A phenylalanine on a strand of this bacterial DUF386 domain-containing protein sits between an arginine and a glutamate, offering an antibody a greasy ring with opposite charges on either side. Nothing here was measured in the lab: the structures are computed, and every effect on binding is a computational prediction.

The target: MALAGMLDELIARVKDKKLLPGLQFLQALSPDFMAQKGPGFVGRFEIEEENLFALHQVYATSPESAARFEGHKKYIDLQYILGGEERILLTRLDELEPSVPYDEEKDIAFYKPKVWGEIILKAGMVAVFYPKDLHAPGLSTASGPSIVRKTVVKVRI

The starting antibody Fv: VH: QVQLVESGGGLVQPGGSLRLSCAASGFTFSKYDMSWVRQAPGKGLEWVSAINSDGSSTYYADSVKGRFTISRDNSKNTLYLQMNSLRAEDTAVYYCARSNLGSDDFGVITVWGQGTLVTVSS VL: QSALTQPASVSGSPGQSITISCTGTSSYDIDTYFLSWYQQHPGKAPKLMIYGVSFRLSGVSNRFSGSKSGNTASLTISGLQAGDEADYYCSSLDESQRKLVFGTGTKVEIK

Structure prediction before any mutation:
Amino acid sequence: MALAGMLDELIARVKDKKLLPGLQFLQALSPDFMAQKGPGFVGRFEIEEENLFALHQVYATSPESAARFEGHKKYIDLQYILGGEERILLTRLDELEPSVPYDEEKDIAFYKPKVWGEIILKAGMVAVFYPKDLHAPGLSTASGPSIVRKTVVKVRI
Amino acid sequence: QVQLVESGGGLVQPGGSLRLSCAASGFTFSKYDMSWVRQAPGKGLEWVSAINSDGSSTYYADSVKGRFTISRDNSKNTLYLQMNSLRAEDTAVYYCARSNLGSDDFGVITVWGQGTLVTVSS
Amino acid sequence: QSALTQPASVSGSPGQSITISCTGTSSYDIDTYFLSWYQQHPGKAPKLMIYGVSFRLSGVSNRFSGSKSGNTASLTISGLQAGDEADYYCSSLDESQRKLVFGTGTKVEIK
């Protein structure tokens, strides 16, 4: 099951200690990190080579009709919102066949399951997705489209 | 171990040419943007040039544009700097520098070599 | 003239805290994504200390901290030790010009 909450609260009670270096990287980012970046920005930073790295993103959220469920095999996602807000759709873990086959290089496959629930992430919040936690990120909330500043830390299993 | 080793420095007269090389090891060279950074004796750091991971884009400081050419050979894990029309103010230690992962992101230098000295003098 | 200005030197006694400033010009706003700090001991290559204003790299003492207010970034060294005597440079990328910019450099001296 995916975990979500305020970053500092999640750090204080996280049981899986291999997540701590990634959560601490997120905690160290300044509040205005990426403030000068606009939609379409993509960046990367290696924290511990291929074992722990960050993907930085700025984008406008999309309507639910554009939702695309994804899953991973190699990495746990720590998805952290620095600014803006988004909906992330959830599904139950079932034995599903990908609609788009797994890509080894990108560590991603895509799926078309039925929606089970959602998470709303706002600035200062982080969500943890293990490889089998299928999710459709980047969606607008009821407040409408938002410019999201997100950092995703990839933690190798 | 991630390692960058520069070579090709030396003494050259004004107007001369040198080619610097940087041998990279311990990481997948073709995934990283690379830079050259120089430091004149007793002076600060000055960025010289950058090249993206596949070699398709190059960038230069104004002080060297038109005289220096950065290139890379990903099959040999080697970065190059061809320096032509050298001037006294080009005298410096030249550092090979590994920038960030991906293309066109050379704003942070994550690994430095030990440098090679270029002296331009009559 | 560099777009990032630092004091030429900062001195302190063992155990004190010092702060090194890095200020962008009126024509250059510091980009928090690229703002980094490097330490260079005499005769050695520089070493990346801080990424993204405030993130300390692995192996960097928590005595080092980075911050930004307005168009000035700061590196603070608390509990000064002899091993902290070095030159310190900030850097950022000028995206409009596609040029990496280093600050003018600051020598930290222990007195």

That phenylalanine is F45, flanked by R44 and E46. The site also takes in helix residues F25 and A28 and a loop running through S30, D32, F33 and K37. Target residues have no prefix, while H: and L: mark the antibody's heavy and light chains, each numbered sequentially. Every design modifies the baseline, the best design so far.

Problem: L:S54 hydrogen-bonds to the backbone of A28 and S30. In CDR-H3, H:V108 grazes F45, while H:S99 and H:S103 make no steady contact. What does H:S99K + H:S103D + H:V108A + L:S54F do?

Solution: It is expected to reduce affinity sharply, and no reliable binding pose emerges. Phenylalanine cannot make serine's side-chain hydrogen bonds, though any of the four changes could contribute.

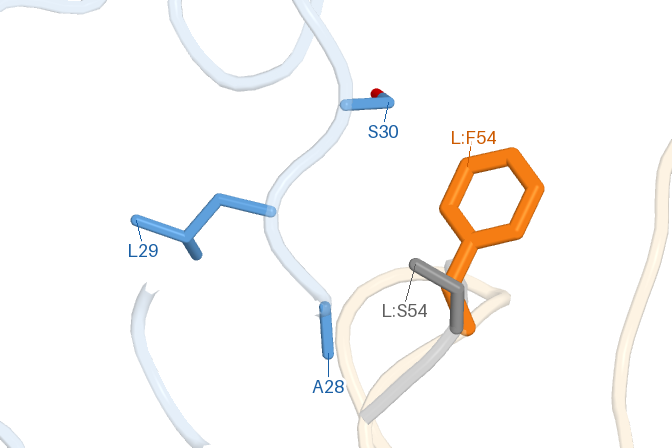
L:S54F beside A28, L29 and S30, with the old side chain gray, the new one orange and the target blue. These views use one predicted model apiece and draw its polar contacts as dashes; the text follows the consensus of the predictions, so the two can differ.

Problem: L:F55, in CDR-L2, rests against F25, A28 and F45. How does L:F55Y fare?

Solution: Affinity is expected to rise, making this the new baseline. Tyrosine keeps an aromatic ring on the same three hydrophobic residues. Its hydroxyl finds no new partner, so the contacts leave the gain unexplained.

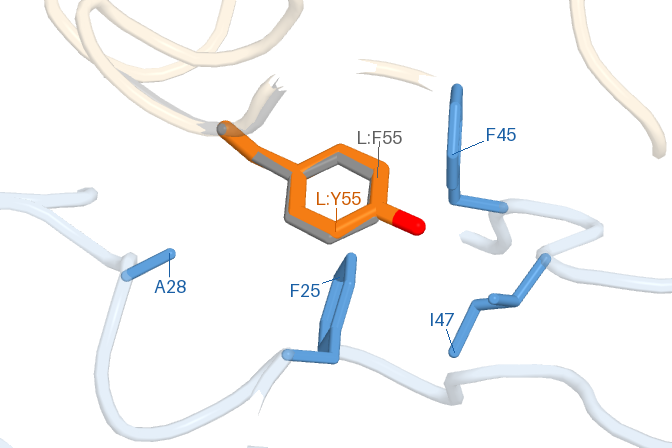
L:F55Y with F25, A28, F45 and I47.

Problem: H:R98 forms a salt bridge with E46. Framework residue L:Y51 lies against F25, F33 and F45 and hydrogen-bonds to H56. What about H:R98W + L:Y51N?

Solution: A large loss of affinity is expected, with no dependable pose. Tryptophan lacks the charge and asparagine the ring, so either or both could be responsible.

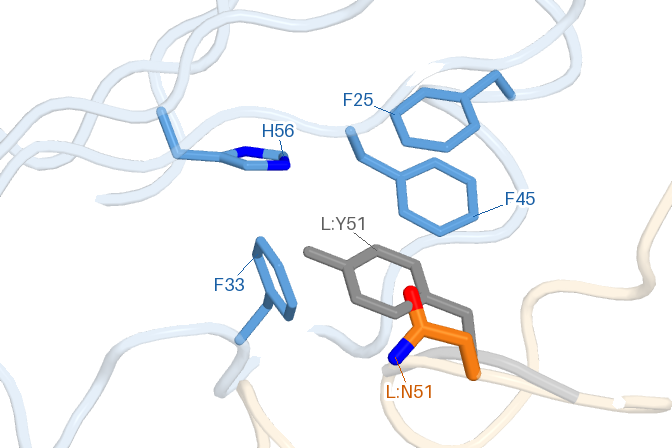
L:Y51N overlaid on the baseline pose, with F25, F33, F45 and H56.

Problem: H:Y32 touches and hydrogen-bonds to E46, L:F34 contacts K37, L:S54 bonds to the backbone of A28 and S30, and L:L57 meets F45. What follows from H:Y32L + L:F34L + L:S54R + L:L57A?

Solution: Predicted affinity falls steeply, and the model cannot place the antibody with confidence. Two rings and two hydroxyls disappear together, so no single cause stands out.

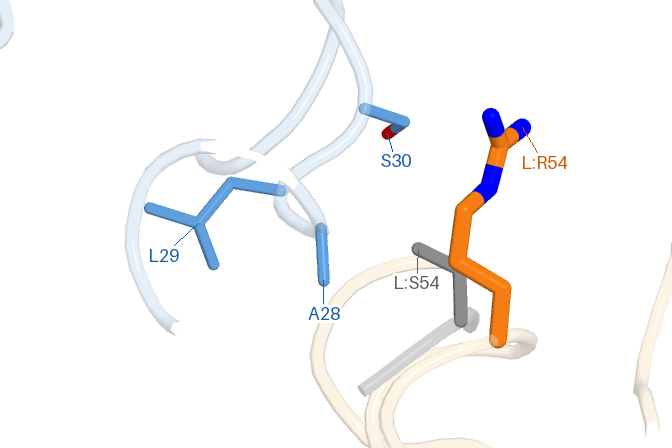
L:S54R near A28, L29 and S30.

Problem: H:Y32 holds E46, L:I30 brushes Q36, L:Y33 nestles among F33, K37, F41 and H56, and L:Y51 covers three phenylalanines. How does H:Y32I + L:I30R + L:Y33F + L:Y51V compare?

Solution: This too is expected to reduce affinity greatly, leaving the pose uncertain. Replacing H:Y32 and L:Y51 with smaller aliphatic residues plausibly sacrifices both packing and hydrogen bonds.

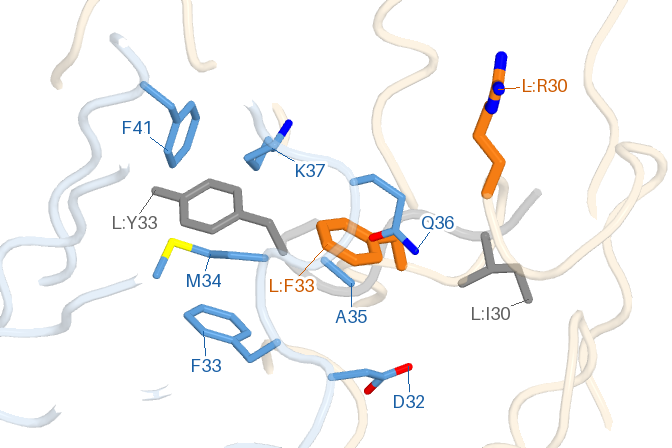
L:Y33F and L:I30R overlaid on the baseline pose, along D32 through K37 and F41.

Problem: H:S103 has no lasting contact with the target. What does H:S103T do alone?

Solution: Affinity is expected to stay about level, and the baseline stands. Threonine likewise finds no steady partner, while L:Y51 loses touch with F25.

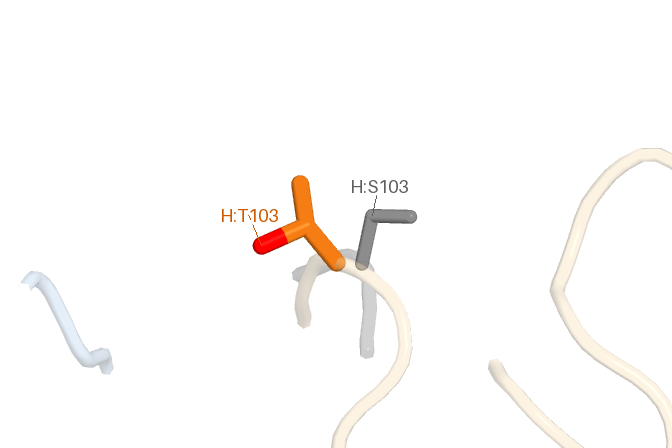
H:S103T, with no target residue close enough to draw.

Problem: L:Y33 sits among F33, K37, F41 and H56, L:S54 bonds to the target backbone, L:L57 touches F45, and L:E95 pairs with K37. What comes of L:Y33M + L:S54R + L:L57E + L:E95P?

Solution: Much weaker affinity is predicted, without a credible pose. Losing a ring and a salt bridge while putting charge beside F45 offers several possible explanations.

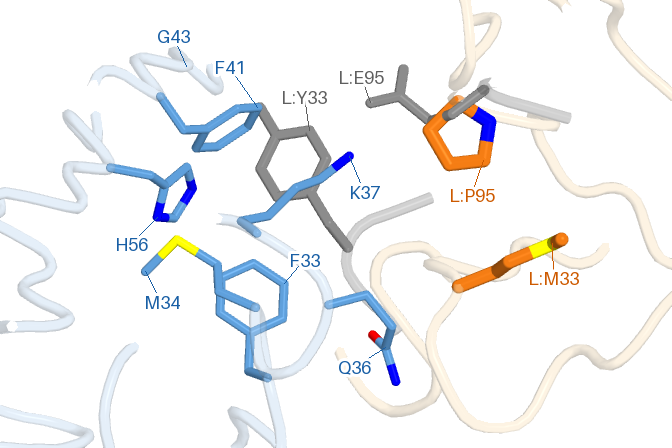
L:Y33M and L:E95P overlaid on the baseline pose, with F33, Q36, K37, F41 and H56.

Problem: H:N100 hydrogen-bonds to the R44 backbone, and H:L101 leans on R44 and E46. L:T32 bonds to the backbone of D32 and M34, next to L:Y33 in its niche. What happens with H:N100D + H:L101Y + L:T32D + L:Y33F?

Solution: The set is expected to reduce affinity. H:Y101 and L:F33 preserve the earlier packing, and H:D100 bonds to the E46 backbone, but close to that residue's negative charge. L:D32 gives up threonine's bonds to D32 and M34, and the salt bridge from L:K68 to D32 breaks. Repulsion may contribute.

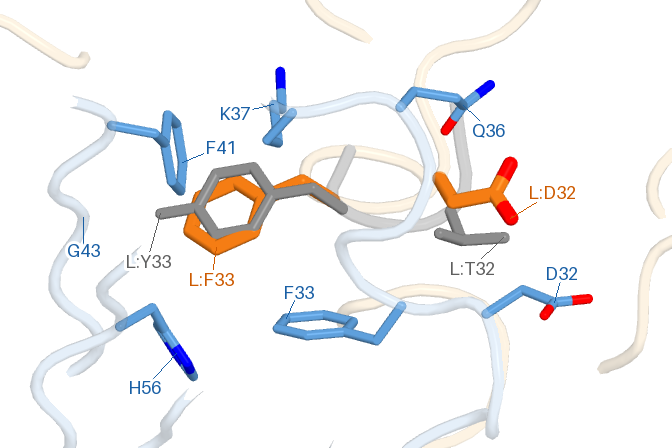
L:Y33F and L:T32D with D32, F33, Q36, K37, F41 and H56.

Problem: L:Y33 contacts F33, K37, F41 and H56. What does L:Y33F do by itself?

Solution: Expected affinity hardly moves, so the tyrosine stays. Phenylalanine keeps those partners, adds G43 and makes a backbone hydrogen bond with F33. Nearby, L:T32 shifts toward F33 and the L:K68 salt bridge goes. The hydroxyl appears dispensable.

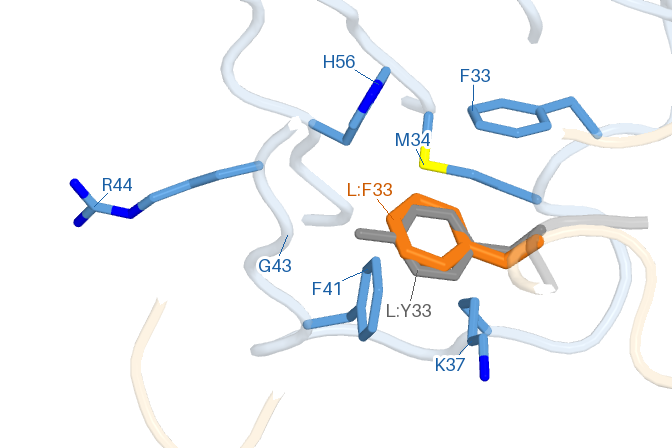
L:Y33F among F33, K37, F41, G43, R44 and H56.

Problem: H:N100 hydrogen-bonds to the backbone of R44. How does H:N100D fare alone?

Solution: It is expected to reduce affinity severely, and no trustworthy pose remains. Aspartate replaces an amide that can donate hydrogen bonds with a negative charge near E46, a likely source of repulsion. The earlier combination containing it suffered less, so context matters.

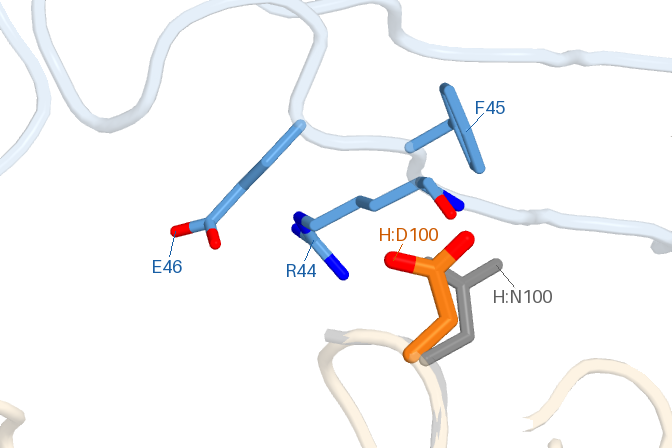
H:N100D overlaid on the baseline pose, beside R44, F45 and E46.

Problem: The ring of L:Y33 lies against F33, K37, F41 and H56. What about L:Y33T?

Solution: Predicted affinity drops heavily. Threonine makes no steady contact, the pose shifts, and H:N100 and L:T32 lose hydrogen bonds to the backbone of R44 and M34, respectively. Since phenylalanine is tolerated, the large ring is probably what counts.

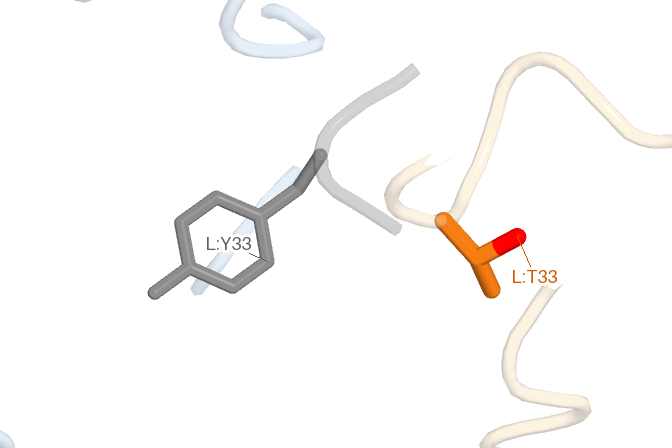
L:Y33T with the old antibody overlaid on the new pose and no target residue within drawing range.

Problem: In CDR-H3, H:L101 rests on R44 and E46, while H:T110 skims F45. What does H:L101T + H:T110Q bring?

Solution: The pair is expected to enhance affinity and becomes the baseline. H:T101 contacts R44 and F45, H:Q110 just reaches E46, and H:N100 loses its bond to R44. Polar side chains may suit this charged strand, but neither change can be credited alone.

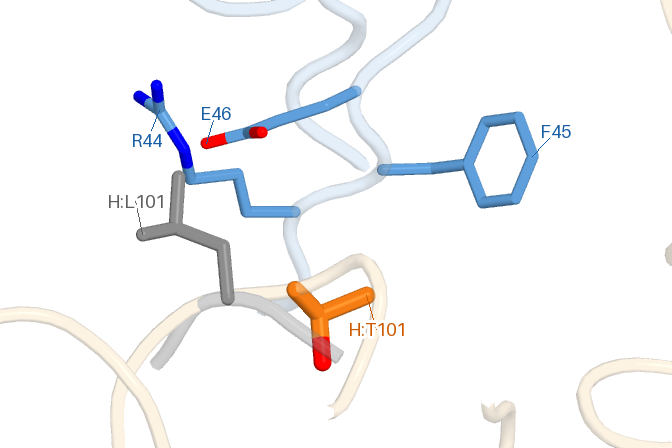
H:L101T against R44, F45 and E46.

Problem: H:D33, H:S103 and L:L93 have no steady target contacts, whereas L:T32 hydrogen-bonds to Q36 and the backbone of D32 and M34. What results from H:D33N + H:S103T + L:T32D + L:L93Y?

Solution: Higher affinity is expected, and all four changes carry forward. H:T103 settles on G43 and R44. L:D32 hydrogen-bonds to S30 and touches F33 and D32, despite sharing the latter's charge. H:N33 and L:Y93 find no steady partner. Elsewhere, H:R98 adds a salt bridge to E49 and H:Q110 meets F45, while L:K68 lets go of D32. The gain may reflect this broad rearrangement, since L:T32D also appears in an earlier design that fares worse.

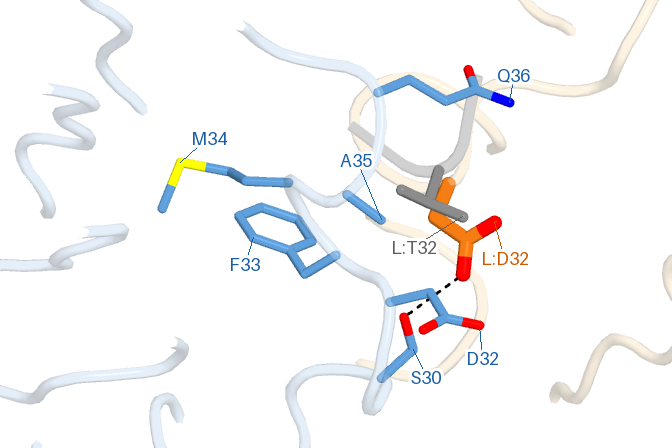
L:T32D beside S30 and the loop from D32 to Q36.

Problem: H:T103 now touches G43 and R44. What does H:T103I do?

Solution: Affinity is expected to be much the same, so threonine remains. Isoleucine makes no steady contact, and the hydrogen bond to the R44 backbone passes from L:Y33 to H:N100. This position seems to contribute little.

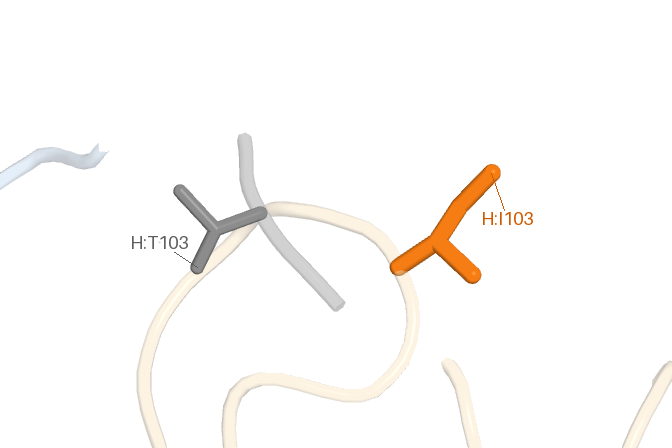
H:T103I with the old antibody overlaid on the new pose and no target residue near enough to show.

Problem: L:D32 hydrogen-bonds to S30 and touches F33, close to the target's negatively charged D32. How does L:D32R compare?

Solution: It is expected to reduce affinity substantially. Arginine forms no salt bridge with D32 and touches only Q36, while H:T103 loses G43 and R44. It may be too long for a spot that accommodates threonine or aspartate.

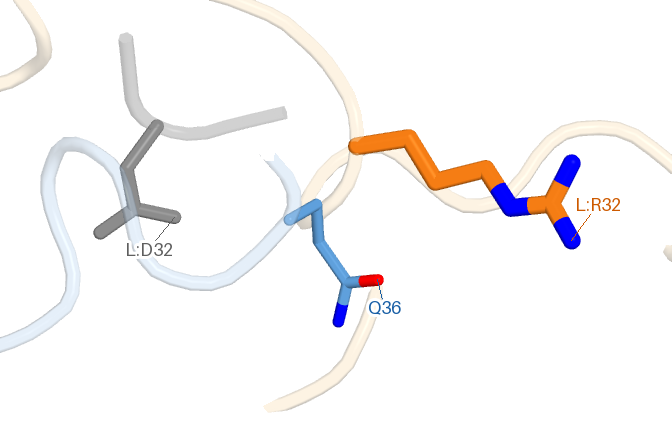
L:D32R near Q36, with the old antibody overlaid on the new pose.

The best design therefore combines H:D33N + H:L101T + H:S103T + H:T110Q + L:T32D + L:F55Y + L:L93Y. Its modelled interface is confident, and its predicted affinity is far above the start.

Its sequence: VH: QVQLVESGGGLVQPGGSLRLSCAASGFTFSKYNMSWVRQAPGKGLEWVSAINSDGSSTYYADSVKGRFTISRDNSKNTLYLQMNSLRAEDTAVYYCARSNTGTDDFGVIQVWGQGTLVTVSS VL: QSALTQPASVSGSPGQSITISCTGTSSYDIDDYFLSWYQQHPGKAPKLMIYGVSYRLSGVSNRFSGSKSGNTASLTISGLQAGDEADYYCSSYDESQRKLVFGTGTKVEIK

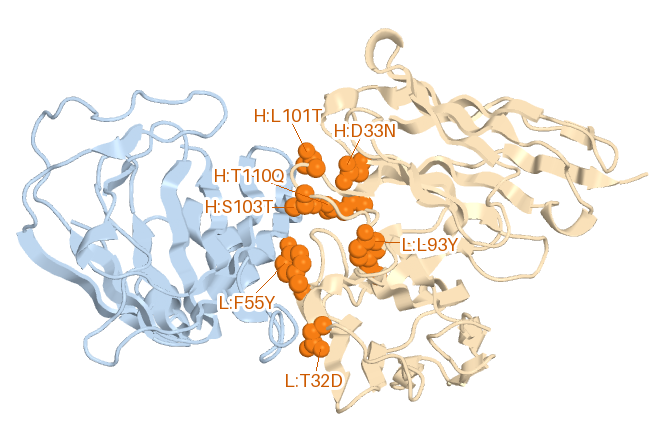
The final complex, with the target pale blue, the antibody pale orange and the changed side chains as orange spheres.

The predictions favor aromatic cover for this target's hydrophobic surface: tyrosines at L:51 and L:55 over F25 and F45, and tyrosine or phenylalanine at L:33 among F33, K37, F41 and H56. They favor short polar residues at L:32, and threonine at H:101 together with glutamine at H:110. The best design also has H:R98 against E46 and E49, H:Y32 on E46, L:D31 and L:E95 against K37, and L:S54 on the backbone of A28 and S30, though none of these is tested alone. The clearest things to avoid are a negative charge at H:100, a small side chain such as threonine at L:33, and arginine at L:32, however inviting the nearby target aspartate looks.